# Side-chain swaps in a nanobody against a Plasmodiophoridae Post-SET protein

A tyrosine on a short loop is the only aromatic residue at this site, among glutamates, arginines and aliphatic side chains. The target is a Post-SET domain-containing protein from Plasmodiophoridae.

Target: MSLFADAPAPSIVASDGVRPEPQLFTFRHDSSGKFVAAVAALKTGTTVFEEVGEVRSLPDKYTLQLDDGQHMLCAGPLIFCNHSCEPNCKAQVEYGLVRMVAIKQINAGDPITFDYNTTEWDMASPFDCICGASNCKKRVAGFKNLTPAQKADIDRALMSPFILEKATQPAKQA

Starting nanobody: EVQLVESGGGVVQPGGSLRLSCVASRIDFSSNTMAWYRQTPGNQRDWLATITSRGGTAYADSVKGRFTVSRDNAKNTVYLQMNSLRPEDTALYYCRDSNDGYWGQGTLVTVSS

The predicted pose of the binder on its target:
Amino acid sequence: MSLFADAPAPSIVASDGVRPEPQLFTFRHDSSGKFVAAVAALKTGTTVFEEVGEVRSLPDKYTLQLDDGQHMLCAGPLIFCNHSCEPNCKAQVEYGLVRMVAIKQINAGDPITFDYNTTEWDMASPFDCICGASNCKKRVAGFKNLTPAQKADIDRALMSPFILEKATQPAKQA
Amino acid sequence: EVQLVESGGGVVQPGGSLRLSCVASRIDFSSNTMAWYRQTPGNQRDWLATITSRGGTAYADSVKGRFTVSRDNAKNTVYLQMNSLRPEDTALYYCRDSNDGYWGQGTLVTVSS
Repeated sequence: MSLFADAPAPSIVASDGVRPEPQLFTFRHDSSGKFVAAVAALKTGTTVFEEVGEVRSLPDKYTLQLDDGQHMLCAGPLIFCNHSCEPNCKAQVEYGLVRMVAIKQINAGDPITFDYNTTEWDMASPFDCICGASNCKKRVAGFKNLTPAQKADIDRALMSPFILEKATQPAKQA
Repeated sequence: EVQLVESGGGVVQPGGSLRLSCVASRIDFSSNTMAWYRQTPGNQRDWLATITSRGGTAYADSVKGRFTVSRDNAKNTVYLQMNSLRPEDTALYYCRDSNDGYWGQGTLVTVSS
């Protein structure tokens, strides 16, 4: 209401009298499928959305990893956020909660993206990357499966607590 | 300064119930996501439940079906209703403001005959 309340409103008797907090994203569709996009310009640090989910022991293509053997089932916008090797967001992860947070300025209509390697150790459903970034890693399979140079390229501030902890542990025998 | 103050802890028999409260001050409570954790000596805090500002909830498997998180925005309070308590639920219970990362001081729950 704030922006529209400053305009000459034809009817301020809003039908329900309630104006919920505005949603900062929308779903778009293209030939590749459904994805999340920004509805307006977003500043660095903006929380685009937050999402809760049930914690399960086994991963699939609809889960976000929280810990060894702990995965959050995502039934909301997160599963429609595309991967990018040069993302505009990070997934800020806590148990049972994820926030999609802008790490750079985002323009209206831009896809909301994060780097899946920052949350997933060894992905259940790996795929070939088509993000088009100049530093594209070509394959998205989880942090474990990156080369040492690729691991060093990921800003530690983008890693979930789980990935950060795993990445800094001494290597164990396979 | 932000304060999260837990209360409602105590001693209860196995199978009993308790309701914990956490009163928040100096935060925009109605806009913030709140969570409950617990801790036993020598261990990290374990996540139990989360409630978003819009009322969405999630639970750890260990408490699902026994514990219920709720909130009352008019009182800046989040609750944890704990039913069917077991000795393994003995812990220090913490409230957390997940938006800003604040923790309460905790309230002790002891489940013992």

All structures and outcomes here are computed predictions, not measurements. Numbering runs sequentially along each chain, without an antibody scheme. Each variant is made from and compared with the reference, meaning the best design so far.

## 1. Asn99Trp

Asn99Trp, in CDR3, ranks worse than the starting design. A small amide becomes a bulky ring, but neither nanobody can be placed reliably on the target, so contacts cannot explain the drop.

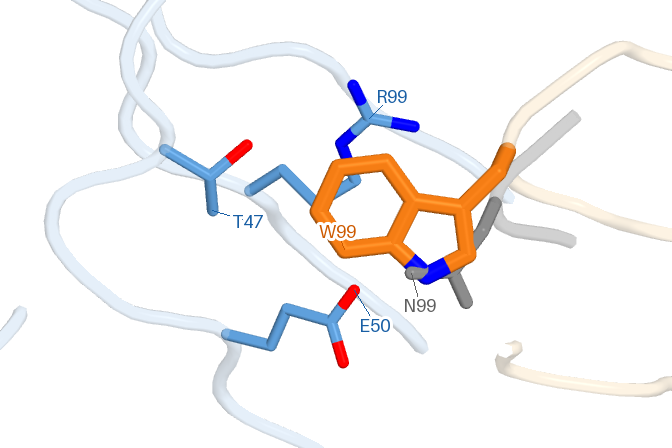
Asn99Trp with the old side chain in gray, the new one in orange, and target Thr47, Glu50 and Arg99 in blue. Each close-up shows one of several predicted models, with close polar atoms joined by dashes; some don't hold up in repeat predictions, and the text doesn't count them.

## 2. Arg96Ala

Arg96Ala is predicted to destabilize the complex. CDR3 loses a long, positively charged side chain, though the docking is too uncertain before and after to identify a partner for it.

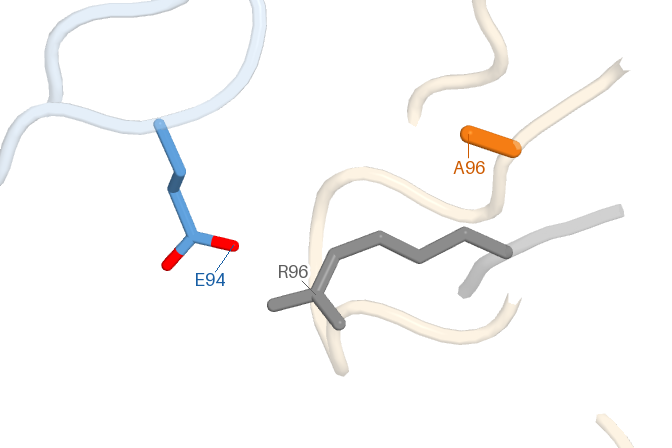
Arg96Ala shown with target Glu94.

## 3. Ser98Glu

With Ser98Glu, the design ranks worse. This CDR3 swap trades a small hydroxyl for a longer acid, and the binding mode remains unresolved.

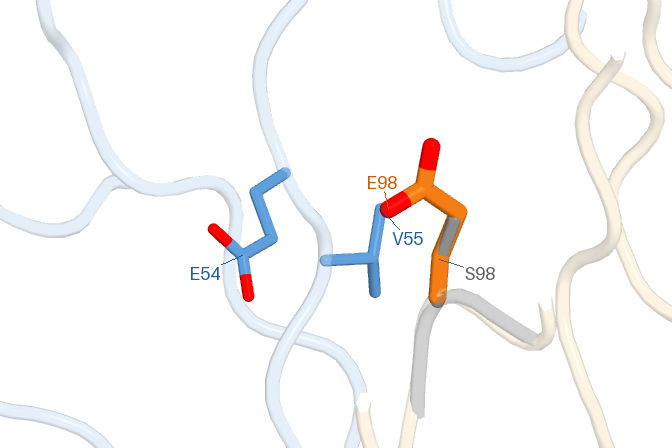
Ser98Glu with target Glu54 and Val55, the old binder overlaid on the new pose.

## 4. Ser98Asp

Ser98Asp also ranks below the reference. Two acids of different lengths have now lost here, hinting that negative charge is unwelcome, although neither gives a trustworthy structure.

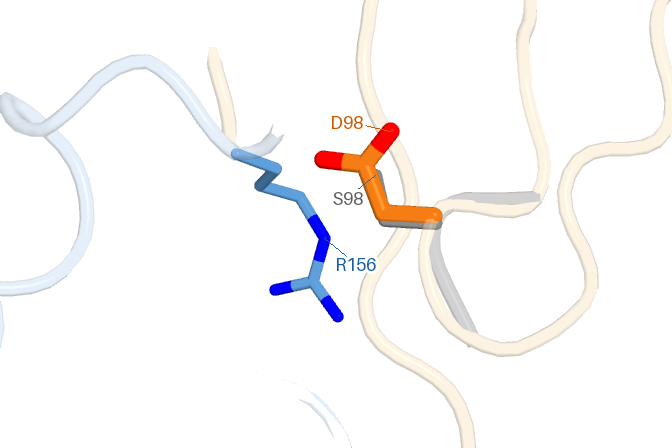
Ser98Asp with target Arg156, the old binder overlaid on the new pose.

## 5. Thr33His

Thr33His, in CDR1, is expected to destabilize the complex. An imidazole ring in place of threonine leaves the nanobody's placement unsettled and the cause unknown.

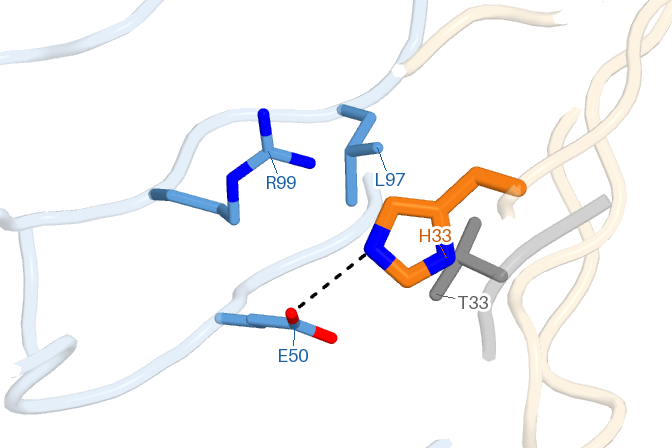
Thr33His shown with target Glu50, Leu97 and Arg99.

## 6. Ser98Thr

Ser98Thr ranks far better and becomes the reference. The nanobody now has a well-defined placement, with its Thr98 resting against target Glu94 and Leu97 and hydrogen bonding to target Arg99. Threonine keeps serine's hydroxyl and adds a methyl group, which plausibly supplies nonpolar contact and helps orient that hydroxyl.

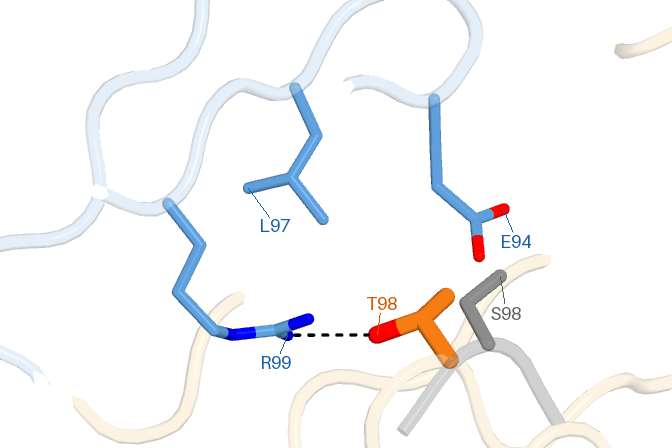
Ser98Thr shown with target Glu94, Leu97 and Arg99.

## 7. Thr33Ser + Arg54Gln + Gly56Gln

Thr33Ser + Arg54Gln + Gly56Gln is predicted to stabilize the complex greatly, and all three swaps carry forward. Binder position 33 keeps its hydrogen bond to target Glu50 but stops leaning on Leu97.

In CDR2, Arg54 lies against target Pro20 and bonds to the Glu21 backbone, whereas glutamine only grazes that loop. Binder Gln56 settles against target Val52, which glycine hardly reaches, and binder Thr50 gains a hydrogen bond to the backbone of target Tyr95. CDR2 may simply sit better, but no single swap can take the credit.

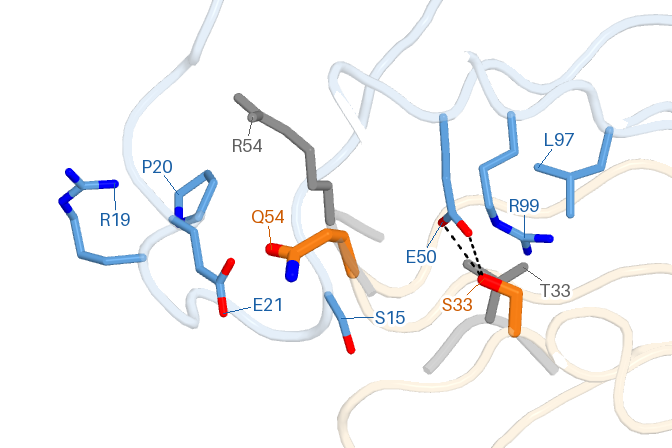
Arg54Gln and Thr33Ser with target residues including Pro20, Glu21, Glu50 and Leu97.

## 8. Thr50Ser + Thr52Arg + Thr98Val

Thr50Ser + Thr52Arg + Thr98Val ranks far worse and no longer docks convincingly. In the reference, binder Thr50 contacts target Tyr95 and Leu97, binder Thr52 skims the surface, and binder Thr98 bonds to target Arg99. Valine has threonine's shape without its hydroxyl, a plausible cost, but the trimmed position 50 or the bulky arginine could also be responsible.

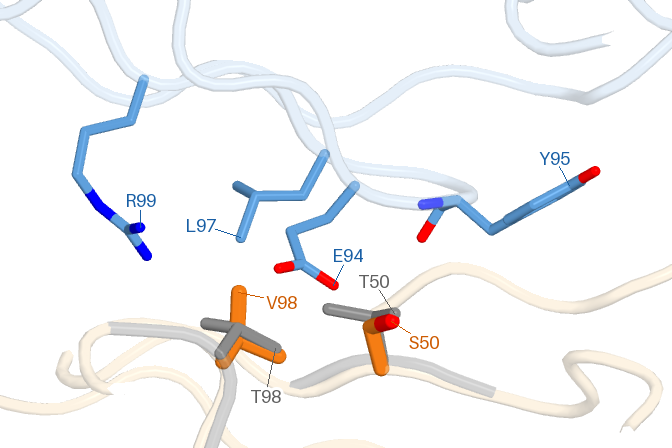
Thr98Val and Thr50Ser with target Glu94, Tyr95, Leu97 and Arg99, the variant overlaid on the earlier design's pose.

## 9. Asn32Arg

Asn32Arg ranks better and joins the reference. Neither side chain at this CDR1 position holds a lasting contact with the target, so the contacts leave the gain unexplained.

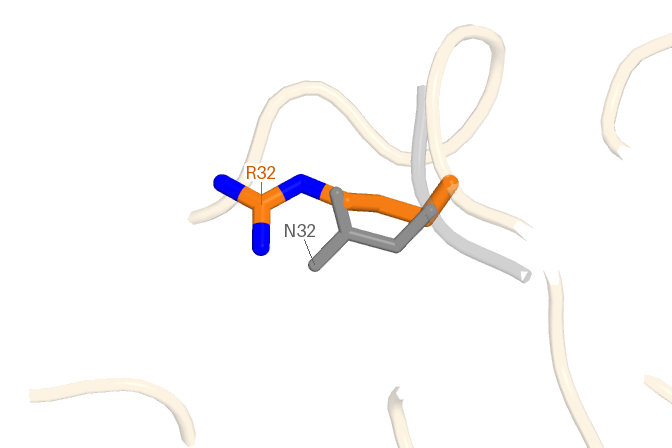
Asn32Arg, with no target residue near enough to draw.

## 10. Thr98Ser

The reversal Thr98Ser is predicted to destabilize the complex severely. In the current reference, Thr98 nestles against target Glu94 and Leu97, bonds to Arg99 through its side chain, and bonds to Gln92 and Arg99 through its backbone. Serine retains only the Glu94 contact.

Binder Asn99 also loses its bond to target Arg99, and a new contact between binder Gln54 and target Glu21 does not compensate. One methyl group apparently helps hold this stretch of CDR3 in position.

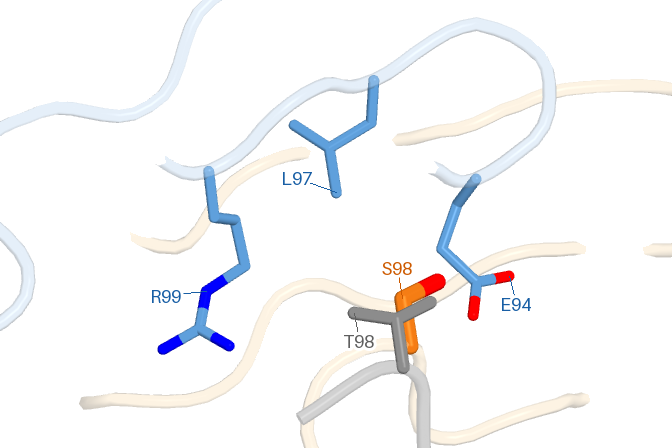
Thr98Ser shown with target Glu94, Leu97 and Arg99.

## 11. Ser33Arg + Thr57Glu + Thr98Ile

Ser33Arg + Thr57Glu + Thr98Ile ranks far below the reference. Binder Arg33 turns the hydrogen bond with target Glu50 into a salt bridge, but brings positive charge close to target Arg99. Binder position 57 still only brushes target Val52.

Of threonine's contacts, Ile98 keeps just target Glu94. Binder Trp47 and Asn99 lose hydrogen bonds, despite extra packing by CDR2. Charge repulsion and the missing hydroxyl at position 98 are both reasonable suspects.

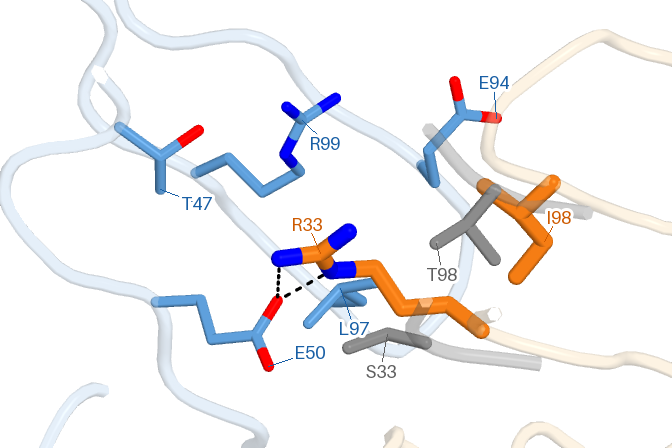
Ser33Arg and Thr98Ile with target Thr47, Glu50, Glu94, Leu97 and Arg99.

## 12. Thr50Ile + Ala58Arg + Asn99Pro

A large destabilization is predicted for Thr50Ile + Ala58Arg + Asn99Pro, which has no dependable placement. Isoleucine lacks the hydroxyl that bonds to the backbone of target Tyr95, and arginine adds bulk where alanine makes only slight contact. Proline has neither a side-chain amide nor a backbone NH, so it probably cannot reproduce Asn99's bonds to target Gln92 and Arg99. These costs cannot be separated.

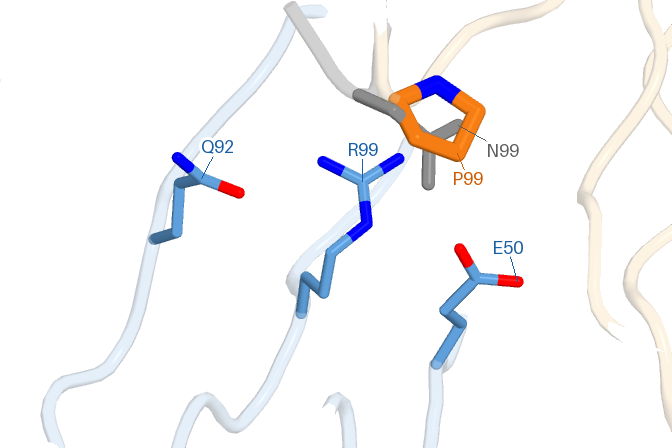
Asn99Pro shown with target Glu50, Gln92 and Arg99.

## 13. Ser33Ile + Ala58Ser + Arg96Leu

Ser33Ile + Ala58Ser + Arg96Leu ranks much worse, and the docking becomes uncertain. Two target acids lose their partners: Glu50 its hydrogen bond from binder Ser33, and Glu94 its salt bridge with binder Arg96. Facing carboxylates with hydrocarbon is probably costly, though the swap at lightly engaged position 58 may contribute.

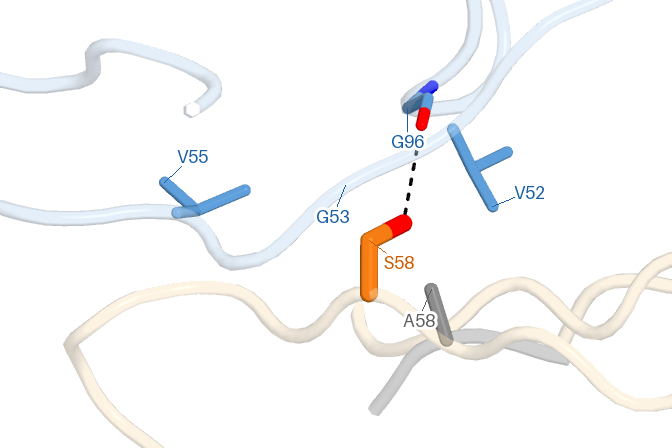
Ala58Ser shown with target Val52, Gly53, Val55 and Gly96.

## 14. Gln54Trp + Gln56Thr + Asn99Tyr

Together, Gln54Trp + Gln56Thr + Asn99Tyr are predicted to destabilize the complex sharply. Binder Trp54 turns a glancing loop contact into packing against target Pro20, and binder Thr56 preserves the contact with target Val52. Binder Tyr99 still lies against target Arg99 but bonds to neither it nor Gln92. That loss is a likely contributor, though it is not isolated here.

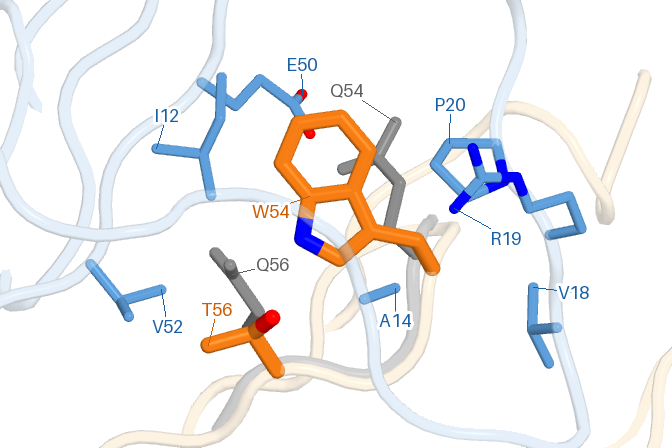
Gln54Trp and Gln56Thr with target residues including Arg19, Pro20, Glu50 and Val52.

## 15. Gln54Leu

Gln54Leu ranks about level with the reference and is not kept. Glutamine grazes target Val18, Arg19 and Glu21, and leucine grazes only Arg19. With so little contact, polarity seems to matter little.

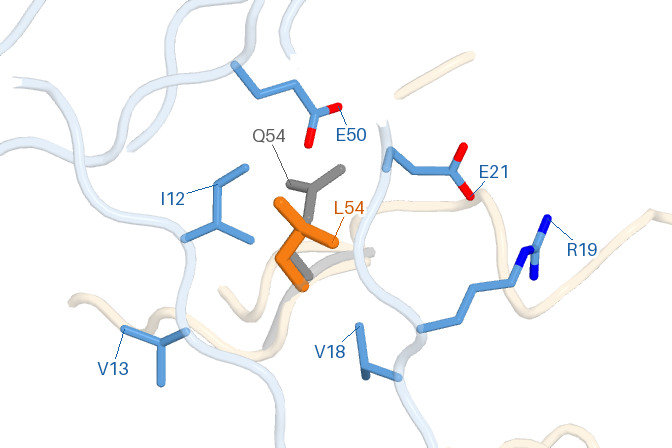
Gln54Leu with target residues including Val18, Arg19 and Glu21.

## 16. Thr57Val

Thr57Val leaves the ranking essentially unchanged, so threonine stays. Both side chains scarcely reach target Val52, suggesting that this CDR2 hydroxyl does little for the interface.

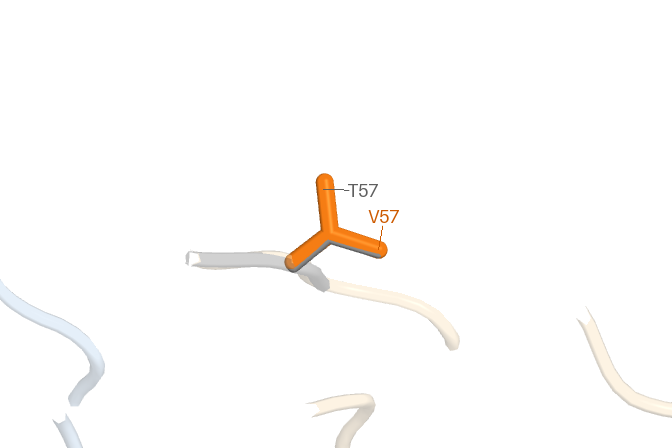
Thr57Val with the old binder overlaid on the new pose and no target residue near enough to draw.

## 17. Asn99Ala

Asn99Ala ranks worse. The backbone hydrogen bond to target Gln92 survives, but the side-chain bond and packing with target Arg99 disappear. As a lone swap, it suggests that the amide itself contributes, plausibly by accepting a hydrogen bond from the arginine.

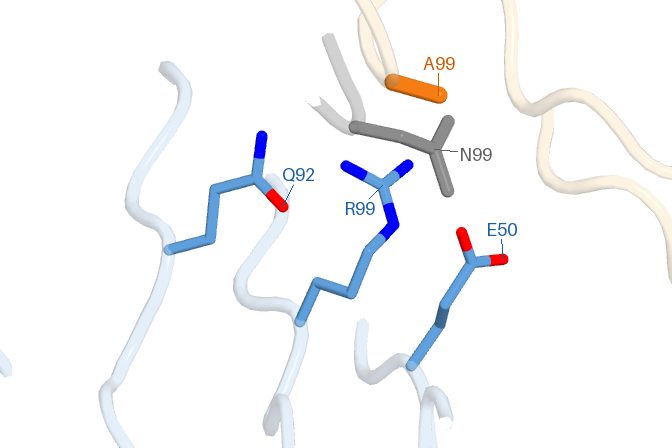
Asn99Ala shown with target Glu50, Gln92 and Arg99.

## 18. Thr57Ile + Arg96Lys + Thr98Ala

Thr57Ile + Arg96Lys + Thr98Ala ranks far worse. Binder Ile57 stays peripheral, and Lys96 maintains the salt bridge to target Glu94. Binder Ala98 touches only that glutamate, while binder Asn99 loses its bond to target Arg99. New bonds from binder Ser53 and Gln56 to target Glu50 do not rescue the design. The resemblance to Thr98Ser points toward position 98 without proving it.

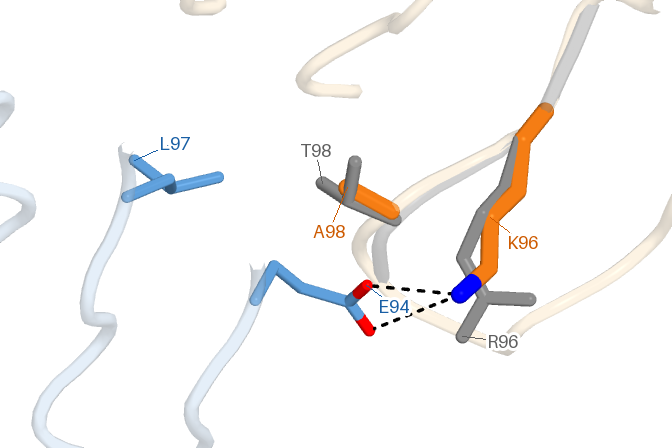
Thr98Ala and Arg96Lys with target Glu94 and Leu97, the old binder overlaid on the new pose.

## The resulting design and the target's preferences

The best design is variant 9, which carries Asn32Arg + Thr33Ser + Arg54Gln + Gly56Gln + Ser98Thr. It ranks far better than the start and has a confidently predicted interface.

Final nanobody: EVQLVESGGGVVQPGGSLRLSCVASRIDFSSRSMAWYRQTPGNQRDWLATITSQGQTAYADSVKGRFTVSRDNAKNTVYLQMNSLRPEDTALYYCRDTNDGYWGQGTLVTVSS

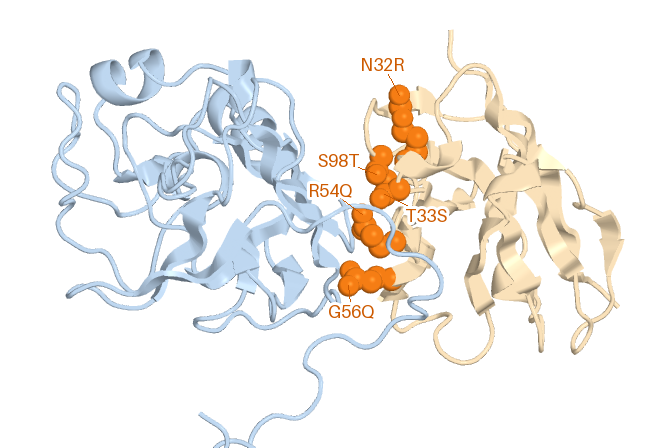
The final complex, with the target in pale blue, the binder in pale orange and side chains changed from the start as orange spheres.

Above all, the predictions favor a CDR3 fitted to target Gln92, Glu94, Leu97 and Arg99. That means threonine at binder position 98, offering both methyl and hydroxyl, asparagine at 99 for hydrogen bonding, and probably a positive charge at 96 opposite target Glu94.

Around this core, the favored design uses small hydroxyl side chains at 33 and 50 to reach target Glu50 and the Tyr95 backbone, while binder Gln56 covers target Val52. The framework contributes too, although these positions are never varied: Trp47 lies against target Val55, Tyr95 and Gly96, and Lys64 pairs with target Glu54. Arginine is preferred at binder position 32 for unclear reasons, while 54 tolerates leucine and 57 valine.

The predictions argue against replacing binder Thr98 or Asn99. On the weaker evidence of combined swaps, they also disfavor bulk at 33 and hydrocarbon in place of the polar groups at 33, 50 and 96.